Researcher: The target is a C-type lectin domain-containing protein from Percomorphaceae, and the binder is an 85-residue minibinder.

Target: MLFLEKKCPKGWNMFGHSCYFFSTNPGSWEEGRNDCKNRGGDLVVIDDANEQRFVSTFANKAAWIGLNDKVTEGSWKWVDETSLYLANWEEDQPDNGGGDPEWGEEDCIHVRDDNKASWNDLSCEISLFWICEKV

Starting binder: SEELVRQFEALYEQVKELIAQGDKEEEIVVLLKQMRALAREQKAIAQQNPDYKSYFKYMKANLSRIRREASASFLRDERRRAAAQ

In silico complex, binder last:
């Protein structure tokens, strides 16, 4: 499968060989994921420091990314079902894997609206913006 | 489908070769994202036909493995570049 030179859909931003959409309305993590799927993608999966830096450039609102610990508490999984490996940037790892089993059954990861788009875990029900990625 | 597995395996081998060459981070990430797209397509097929669930499971496990190997190589390459200063 070769990358073809192709412009991203209207309203999307290109970085590398992917297209990214920053939502204009907030919602829960699941609402964001469904929106991304309806657009032909999924919530963003950040593969390296360059992609994180790109996200930090465009994230001016707290936004969901494609990472959660819904299946196993404290075990972070991307929406492509792969496990989180220690990222090249290290500093922005989730604090604790989230959950009080009684109350915080599942946590999801968002980027903050700071200069680094640092990662933070919150209950997946909280209403935030989200970032979609389409290859 | 078996074709998606063949395409996935070809990309897997290309990523391993690029890791061995060193300093190929941009090229590796492109291939990893293509592998993710193939796995997503296989998942959709497996949801409609259980006979393909094992293919998806295989692709998912190997995507996770190669992403880990790639991430480790990125750190190693960065340290090597820094040491050459």
């Amino acid at each position: 499968m070769l990358f073809l030179e192709k412009k991203c859909p209207k309203g999307w931003n290109m970085f590398g060989h992917s297209c990214y959409f920053f939502s204009t309305n907030p919602g829960s993590w699941e609402e964001g994921r469904n929106d991304c799927k309806n657009r032909g993608g999924d919530l963003v999966v950040i593969d390296d420091a360059n992609e994180q830096r790109f996200v930090s450039t465009f994230a001016n609102k707290a936004a969901w990314i494609g990472l959660n610990d819904k299946v196993t508490e404290g075990s972070w999984k991307w929406v492509d079902e792969t496990s989180l490996y220690l990222a090249n940037w290290e500093e922005d790892q989730p604090d604790n894997g989230g959950g009080d089993p009684e109350w915080g059954e599942e946590d999801c990861i968002h980027v903050r609206d700071d200069n680094k788009a640092s990662w933070n875990d919150l209950s997946c029900e909280i209403s935030l913006f989200w970032i979609c990625e389409k290859v | 489908s078996e074709e998606l597995v063949r395409q996935f395996e070809a990309l897997y081998e290309q990523v391993k070769e690029l890791i061995a060459q060193g300093d190929k981070e941009e090229e590796i990430v492109v291939l990893l994202k293509q592998m993710r797209a193939l796995a997503r397509e296989q998942k959709a097929i497996a949801q409609q036909n259980p006979d393909y669930k094992s293919y998806f499971k295989y692709m998912k496990a190997n995507l996770s493995r190669i992403r880990r190997e790639a991430s480790a190589s990125f750190l190693r390459d960065e340290r090597r570049r820094a040491a050459a200063q």

How does it sit?

Modeller: It has no reliable placement on the target. All structures and outcomes here are computed predictions, not measurements.

Researcher: The first trial makes the binder edits R40→F, S64→D and S71→A. What happens?

Modeller: The modelled interaction gets stronger, and a defined pose appears. F40, on helix 2, rests against target D80. On helix 3, D64 hydrogen-bonds to target S83 and Y85 and lies against T82, while A71 touches L86. The credit is shared, and this becomes the running best.

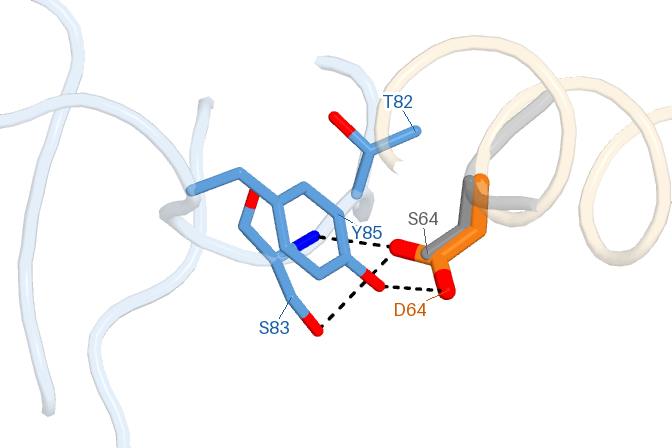
S64→D beside target T82, S83 and Y85, with the old side chain gray, the new one orange and target residues blue. Throughout, dashed lines are the polar contacts of just the one model drawn; a bond that most other predictions lack is treated as absent in the text.

Researcher: What about E25→Q, K43→Y and L75→Y?

Modeller: Computed binding drops sharply, and the pose is lost. Q25 removes a charge next to target D48, which might seem helpful. But Y43 cannot keep lysine's salt bridge to target E81, and Y75 adds bulk where leucine met L86.

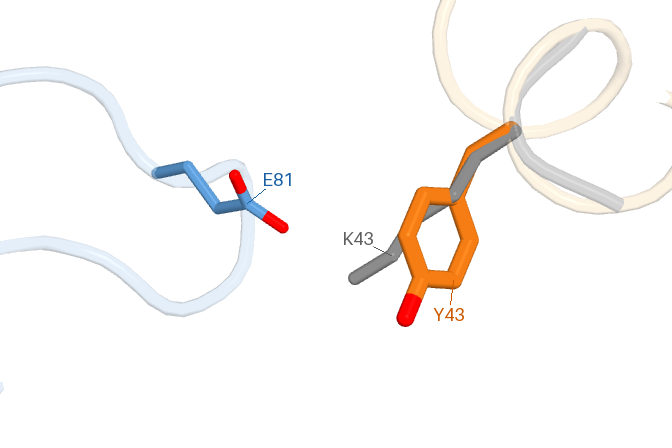
K43→Y overlaid on the earlier pose, near target E81.

Researcher: And I45→L with R67→K?

Modeller: That is far superior by the score and becomes the running best. K67 keeps arginine's salt bridges to target D47 and D80 and its hydrogen bond to T82, but leaves Y85. Binder L63 gains contact with target D80, and position 45 has no steady partner before or after. These small shifts don't explain so large a gain.

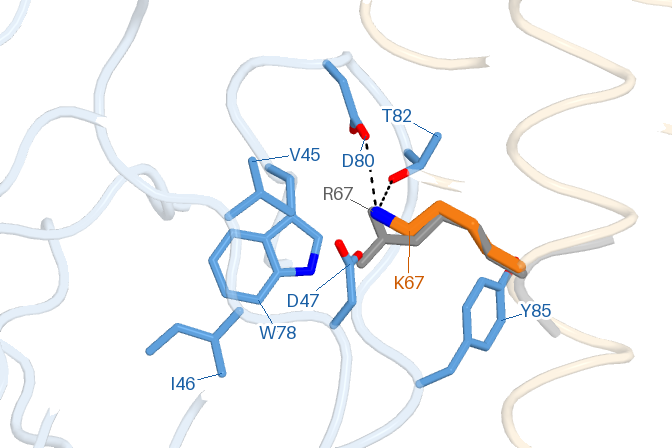
R67→K among target D47, D80, T82 and Y85.

Researcher: How do K33→Y, F40→E and K67→E fare?

Modeller: The modelled interaction gets much weaker, with no dependable pose. K33, on helix 2, formed salt bridges with target D47, E51 and E133 and hydrogen-bonded to the V45 backbone. Tyrosine lacks that charge, while E40 and E67 put acids where target D80 lay, probably adding repulsion.

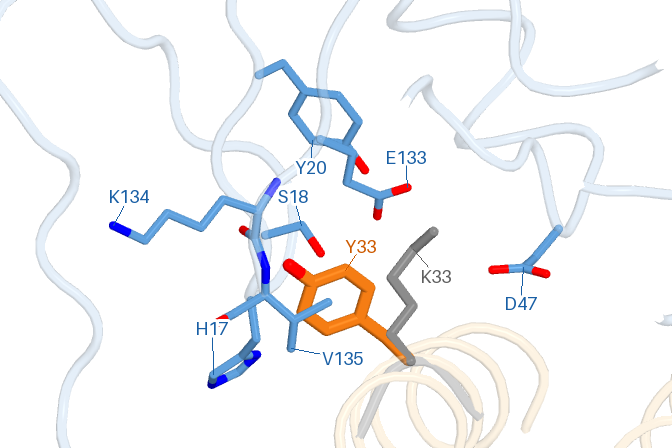
K33→Y on the earlier pose, near target Y20, D47 and E133.

Researcher: Suppose K33→Y comes with K43→N instead.

Modeller: Computed binding again falls steeply, and the placement dissolves. Even without added acids, losing the lysines that paired with the target's D47 cluster and E81 appears costly.

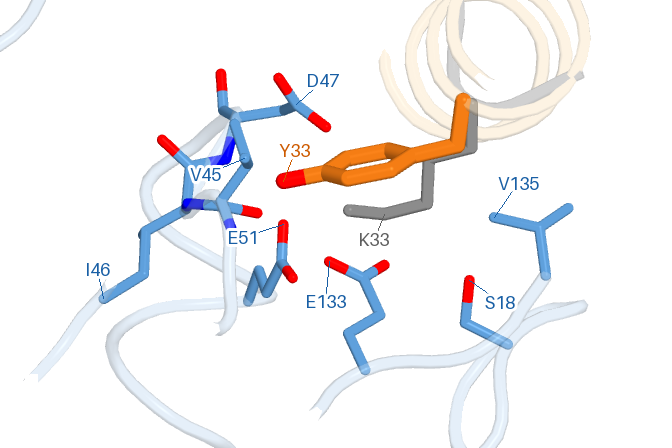
K33→Y superimposed on the earlier pose, beside target D47, E51 and E133.

Researcher: What do K33→R, K60→T and D64→N do?

Modeller: The design is far inferior by the score and has no settled pose. Position 33 stays positive, but T60 gives up a salt bridge to target E81, and N64 changes the group that hydrogen-bonded to target S83 and Y85. Any of these could be responsible.

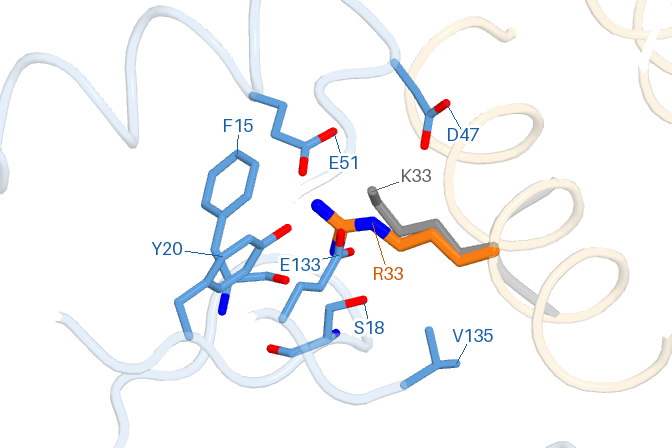
K33→R placed on the earlier pose, near target Y20, E51 and E133.

Researcher: And K33→R with L38→V and L75→K?

Modeller: Computed binding goes down a long way, though a pose survives. R33 keeps the salt bridges to target E51 and E133 and hydrogen-bonds to G16 and Y20, but loses D47 and V45. Arginine's broader tip may fit this cluster less well. Position 38 stays without a steady partner, and K75 still touches target L86. Binder F40 and L63 also lose contact with target V79 and D80, respectively.

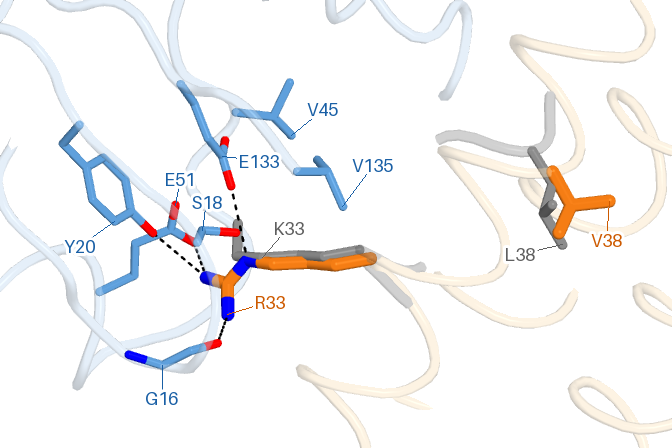
K33→R and L38→V, with target G16, Y20, E51 and E133.

Researcher: What follows from E25→Y, D64→Q and R68→M?

Modeller: A much weaker modelled interaction, without a credible pose. E25 lay against target D48, and both D64 and R68 against Y85. Glutamine is longer than aspartate and neutral, so it may miss the hydrogen bonds at 64.

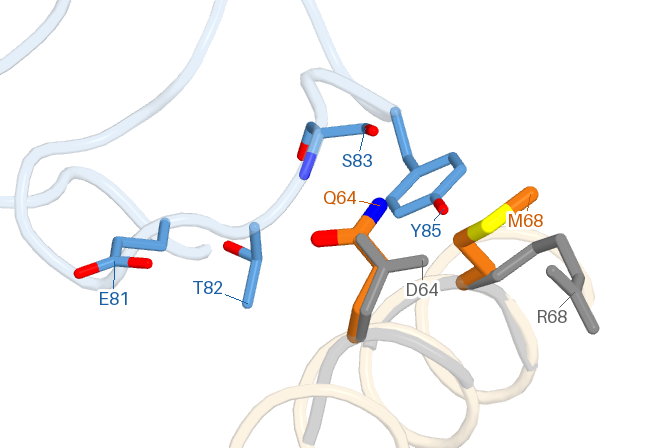
D64→Q and R68→M on the earlier pose, by target T82, S83 and Y85.

Researcher: How about R36→W, K43→R and R68→W?

Modeller: By the score, far inferior, with the pose gone. R36 lay across target V45 and formed salt bridges with D47, D80 and E133, which tryptophan cannot replace. R43 keeps its charge, while W68 brings a large ring to the contact with target Y85.

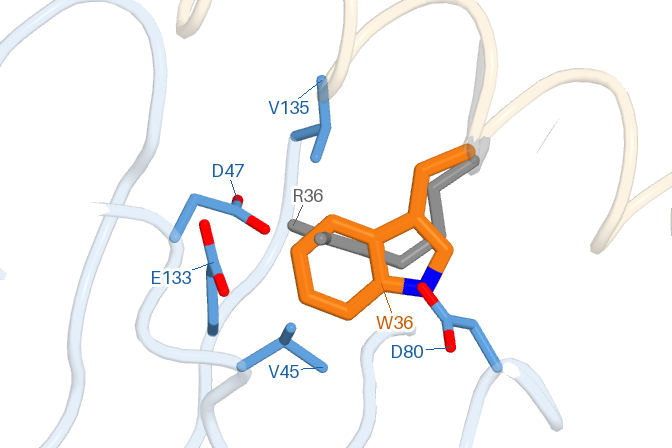
R36→W overlaid on the earlier pose, near target V45, D47, D80 and E133.

Researcher: Now V30→H, K33→Y and K43→H?

Modeller: Computed binding plunges, and no pose holds. The lysines serving the target's acids are again removed, and a polar ring replaces the valine that touched target H17.

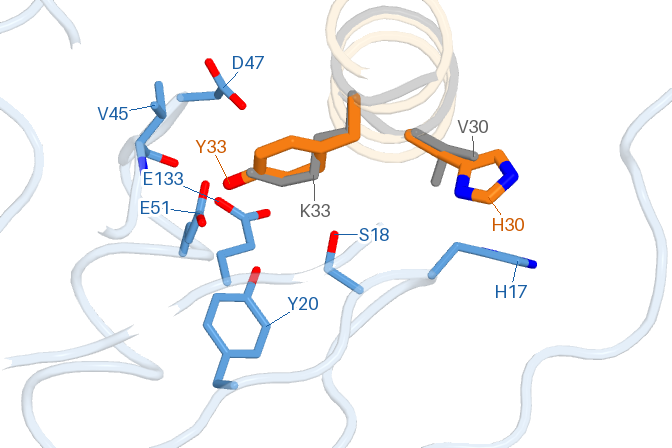
K33→Y and V30→H on the earlier pose, near target H17, D47, E51 and E133.

Researcher: What about V30→I, F40→K and K60→V?

Modeller: The modelled interaction gets stronger, making this the running best. I30 still touches target H17. K40 trades contact with target V79 and D80 for a hydrogen bond to the G41 backbone, and binder L63 leaves D80. V60 stays against target E81 without the salt bridge, so that charge pair seems dispensable. No edit's share is isolated.

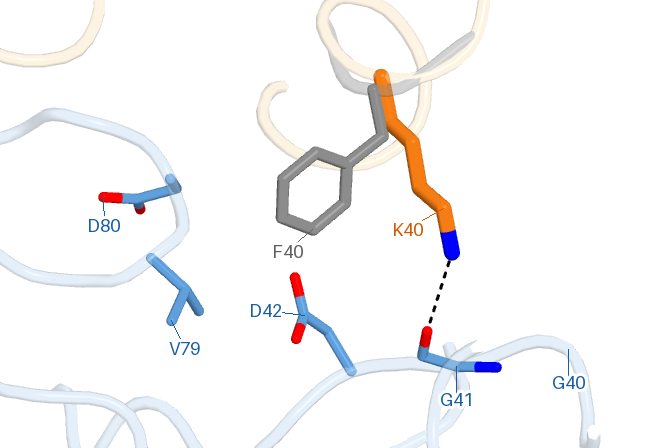
F40→K near target G41, V79 and D80.

Researcher: And K33→F, Q34→F and K67→Y?

Modeller: That is greatly inferior by the score, with no clear placement. Both lysines that paired with target D47 become uncharged rings, plausibly leaving the acids without partners. F34 also replaces the glutamine against target L2.

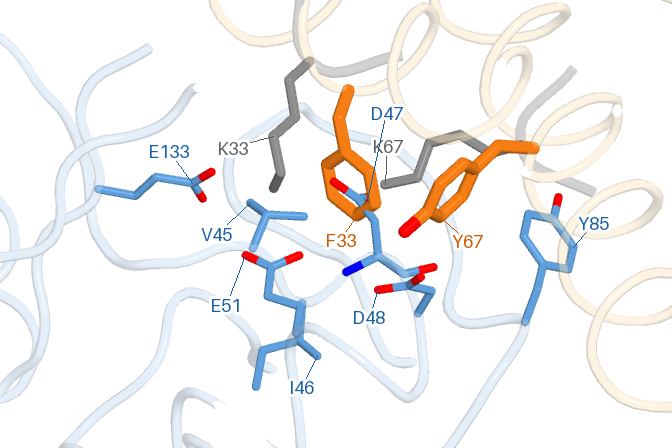
K33→F and K67→Y on the earlier pose, around target D47, E51, Y85 and E133.

Researcher: What happens with R36→K, F56→R and A71→Y?

Modeller: Computed binding goes far down, and the pose becomes uncertain. Lysine may not span target D47 and D80 as R36 did. Alternatively, losing F56's ring against target E81 may matter, or tyrosine may crowd Y85 and L86 where alanine fitted.

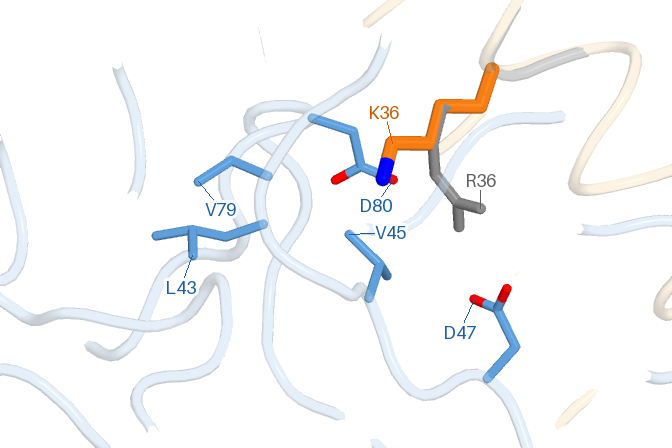
R36→K superimposed on the earlier pose, beside target V45, D47 and D80.

Researcher: And R36→Q with F56→N?

Modeller: The modelled interaction weakens greatly, leaving no trustworthy pose. With A71 intact, the loss points to this pair: Q36 cannot form salt bridges with target D47 and D80, and N56 offers less surface to E81.

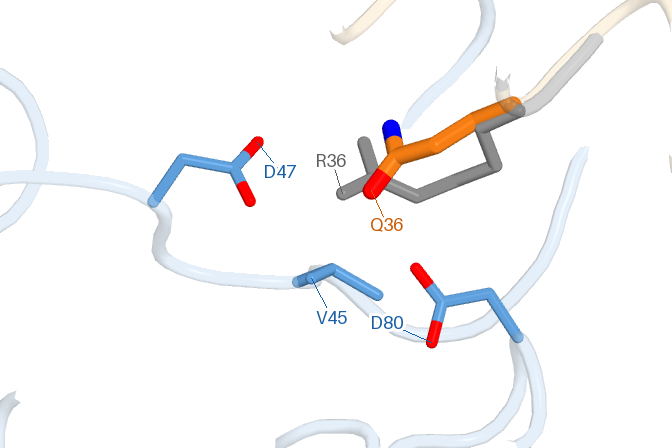
R36→Q on the earlier pose, near target V45, D47 and D80.

Researcher: How do I30→V, L63→Y and D64→T turn out?

Modeller: Far inferior by the score, and without a firm pose. V30 worked in earlier designs, so suspicion falls on the others. Y63 may crowd target T82, and T64 may miss aspartate's hydrogen bonds to S83 and Y85.

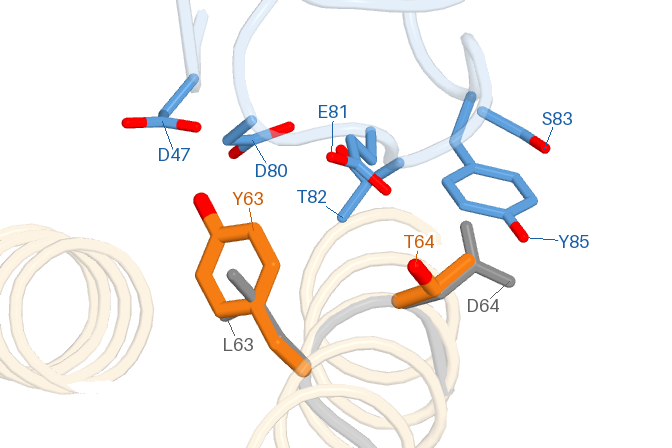
D64→T and L63→Y overlaid on the earlier pose, by target T82, S83 and Y85.

Researcher: What about A20→K, F56→Y and L75→E?

Modeller: Computed binding is about level, so the running best stays. Y56 remains against target E81 and adds a hydrogen bond to it, and binder K40 gains one to the target's G40 backbone. E75 still touches target L86, and position 20, on helix 1, has no steady partner either way. Extra hydrogen bonds bring no evident net gain here.

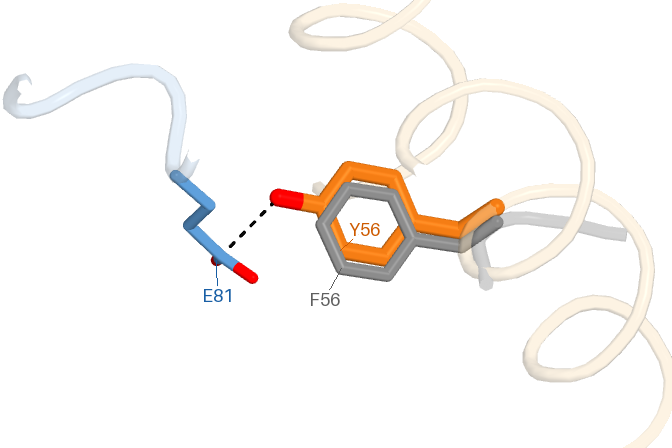
F56→Y beside target E81.

Researcher: Which design is best overall?

Modeller: The one carrying V30→I, R40→K, I45→L, K60→V, S64→D, R67→K and S71→A. Its computed binding is far above the start's, with a confidently predicted interface along helices 2 and 3.

Final binder: SEELVRQFEALYEQVKELIAQGDKEEEIVILLKQMRALAKEQKALAQQNPDYKSYFKYMVANLDRIKREAAASFLRDERRRAAAQ

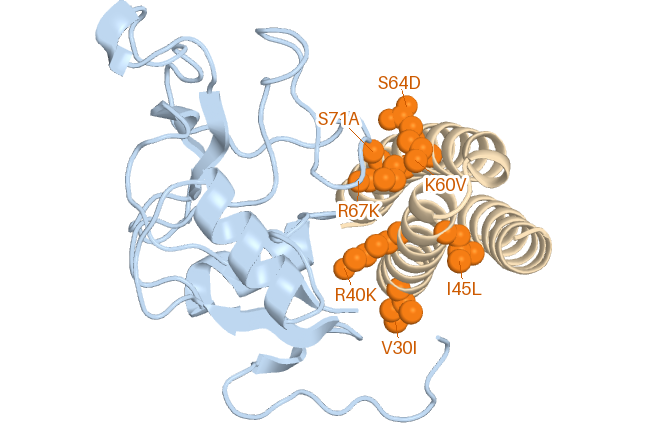
The final complex, with the target pale blue, the binder pale orange and side chains that differ from the start as orange spheres.

Researcher: So what does this target want from a binder?

Modeller: The predictions favor positive side chains facing its acids: binder K33 against D47, E51 and E133, R36 and K67 against D47 and D80, and K43 against E81. Along the target's T82 to L86 loop, they favor D64 for hydrogen bonds, flanked by L63, R68 and a small A71. They also favor valine or isoleucine at binder position 30 and an aromatic ring at 56, while 75 appears more tolerant.

They argue against neutralizing or reversing those positive charges, replacing D64, or putting bulky rings at the central contacts. Even swapping lysine and arginine is not automatically safe. Since the edits come in groups, each single-position preference remains an inference.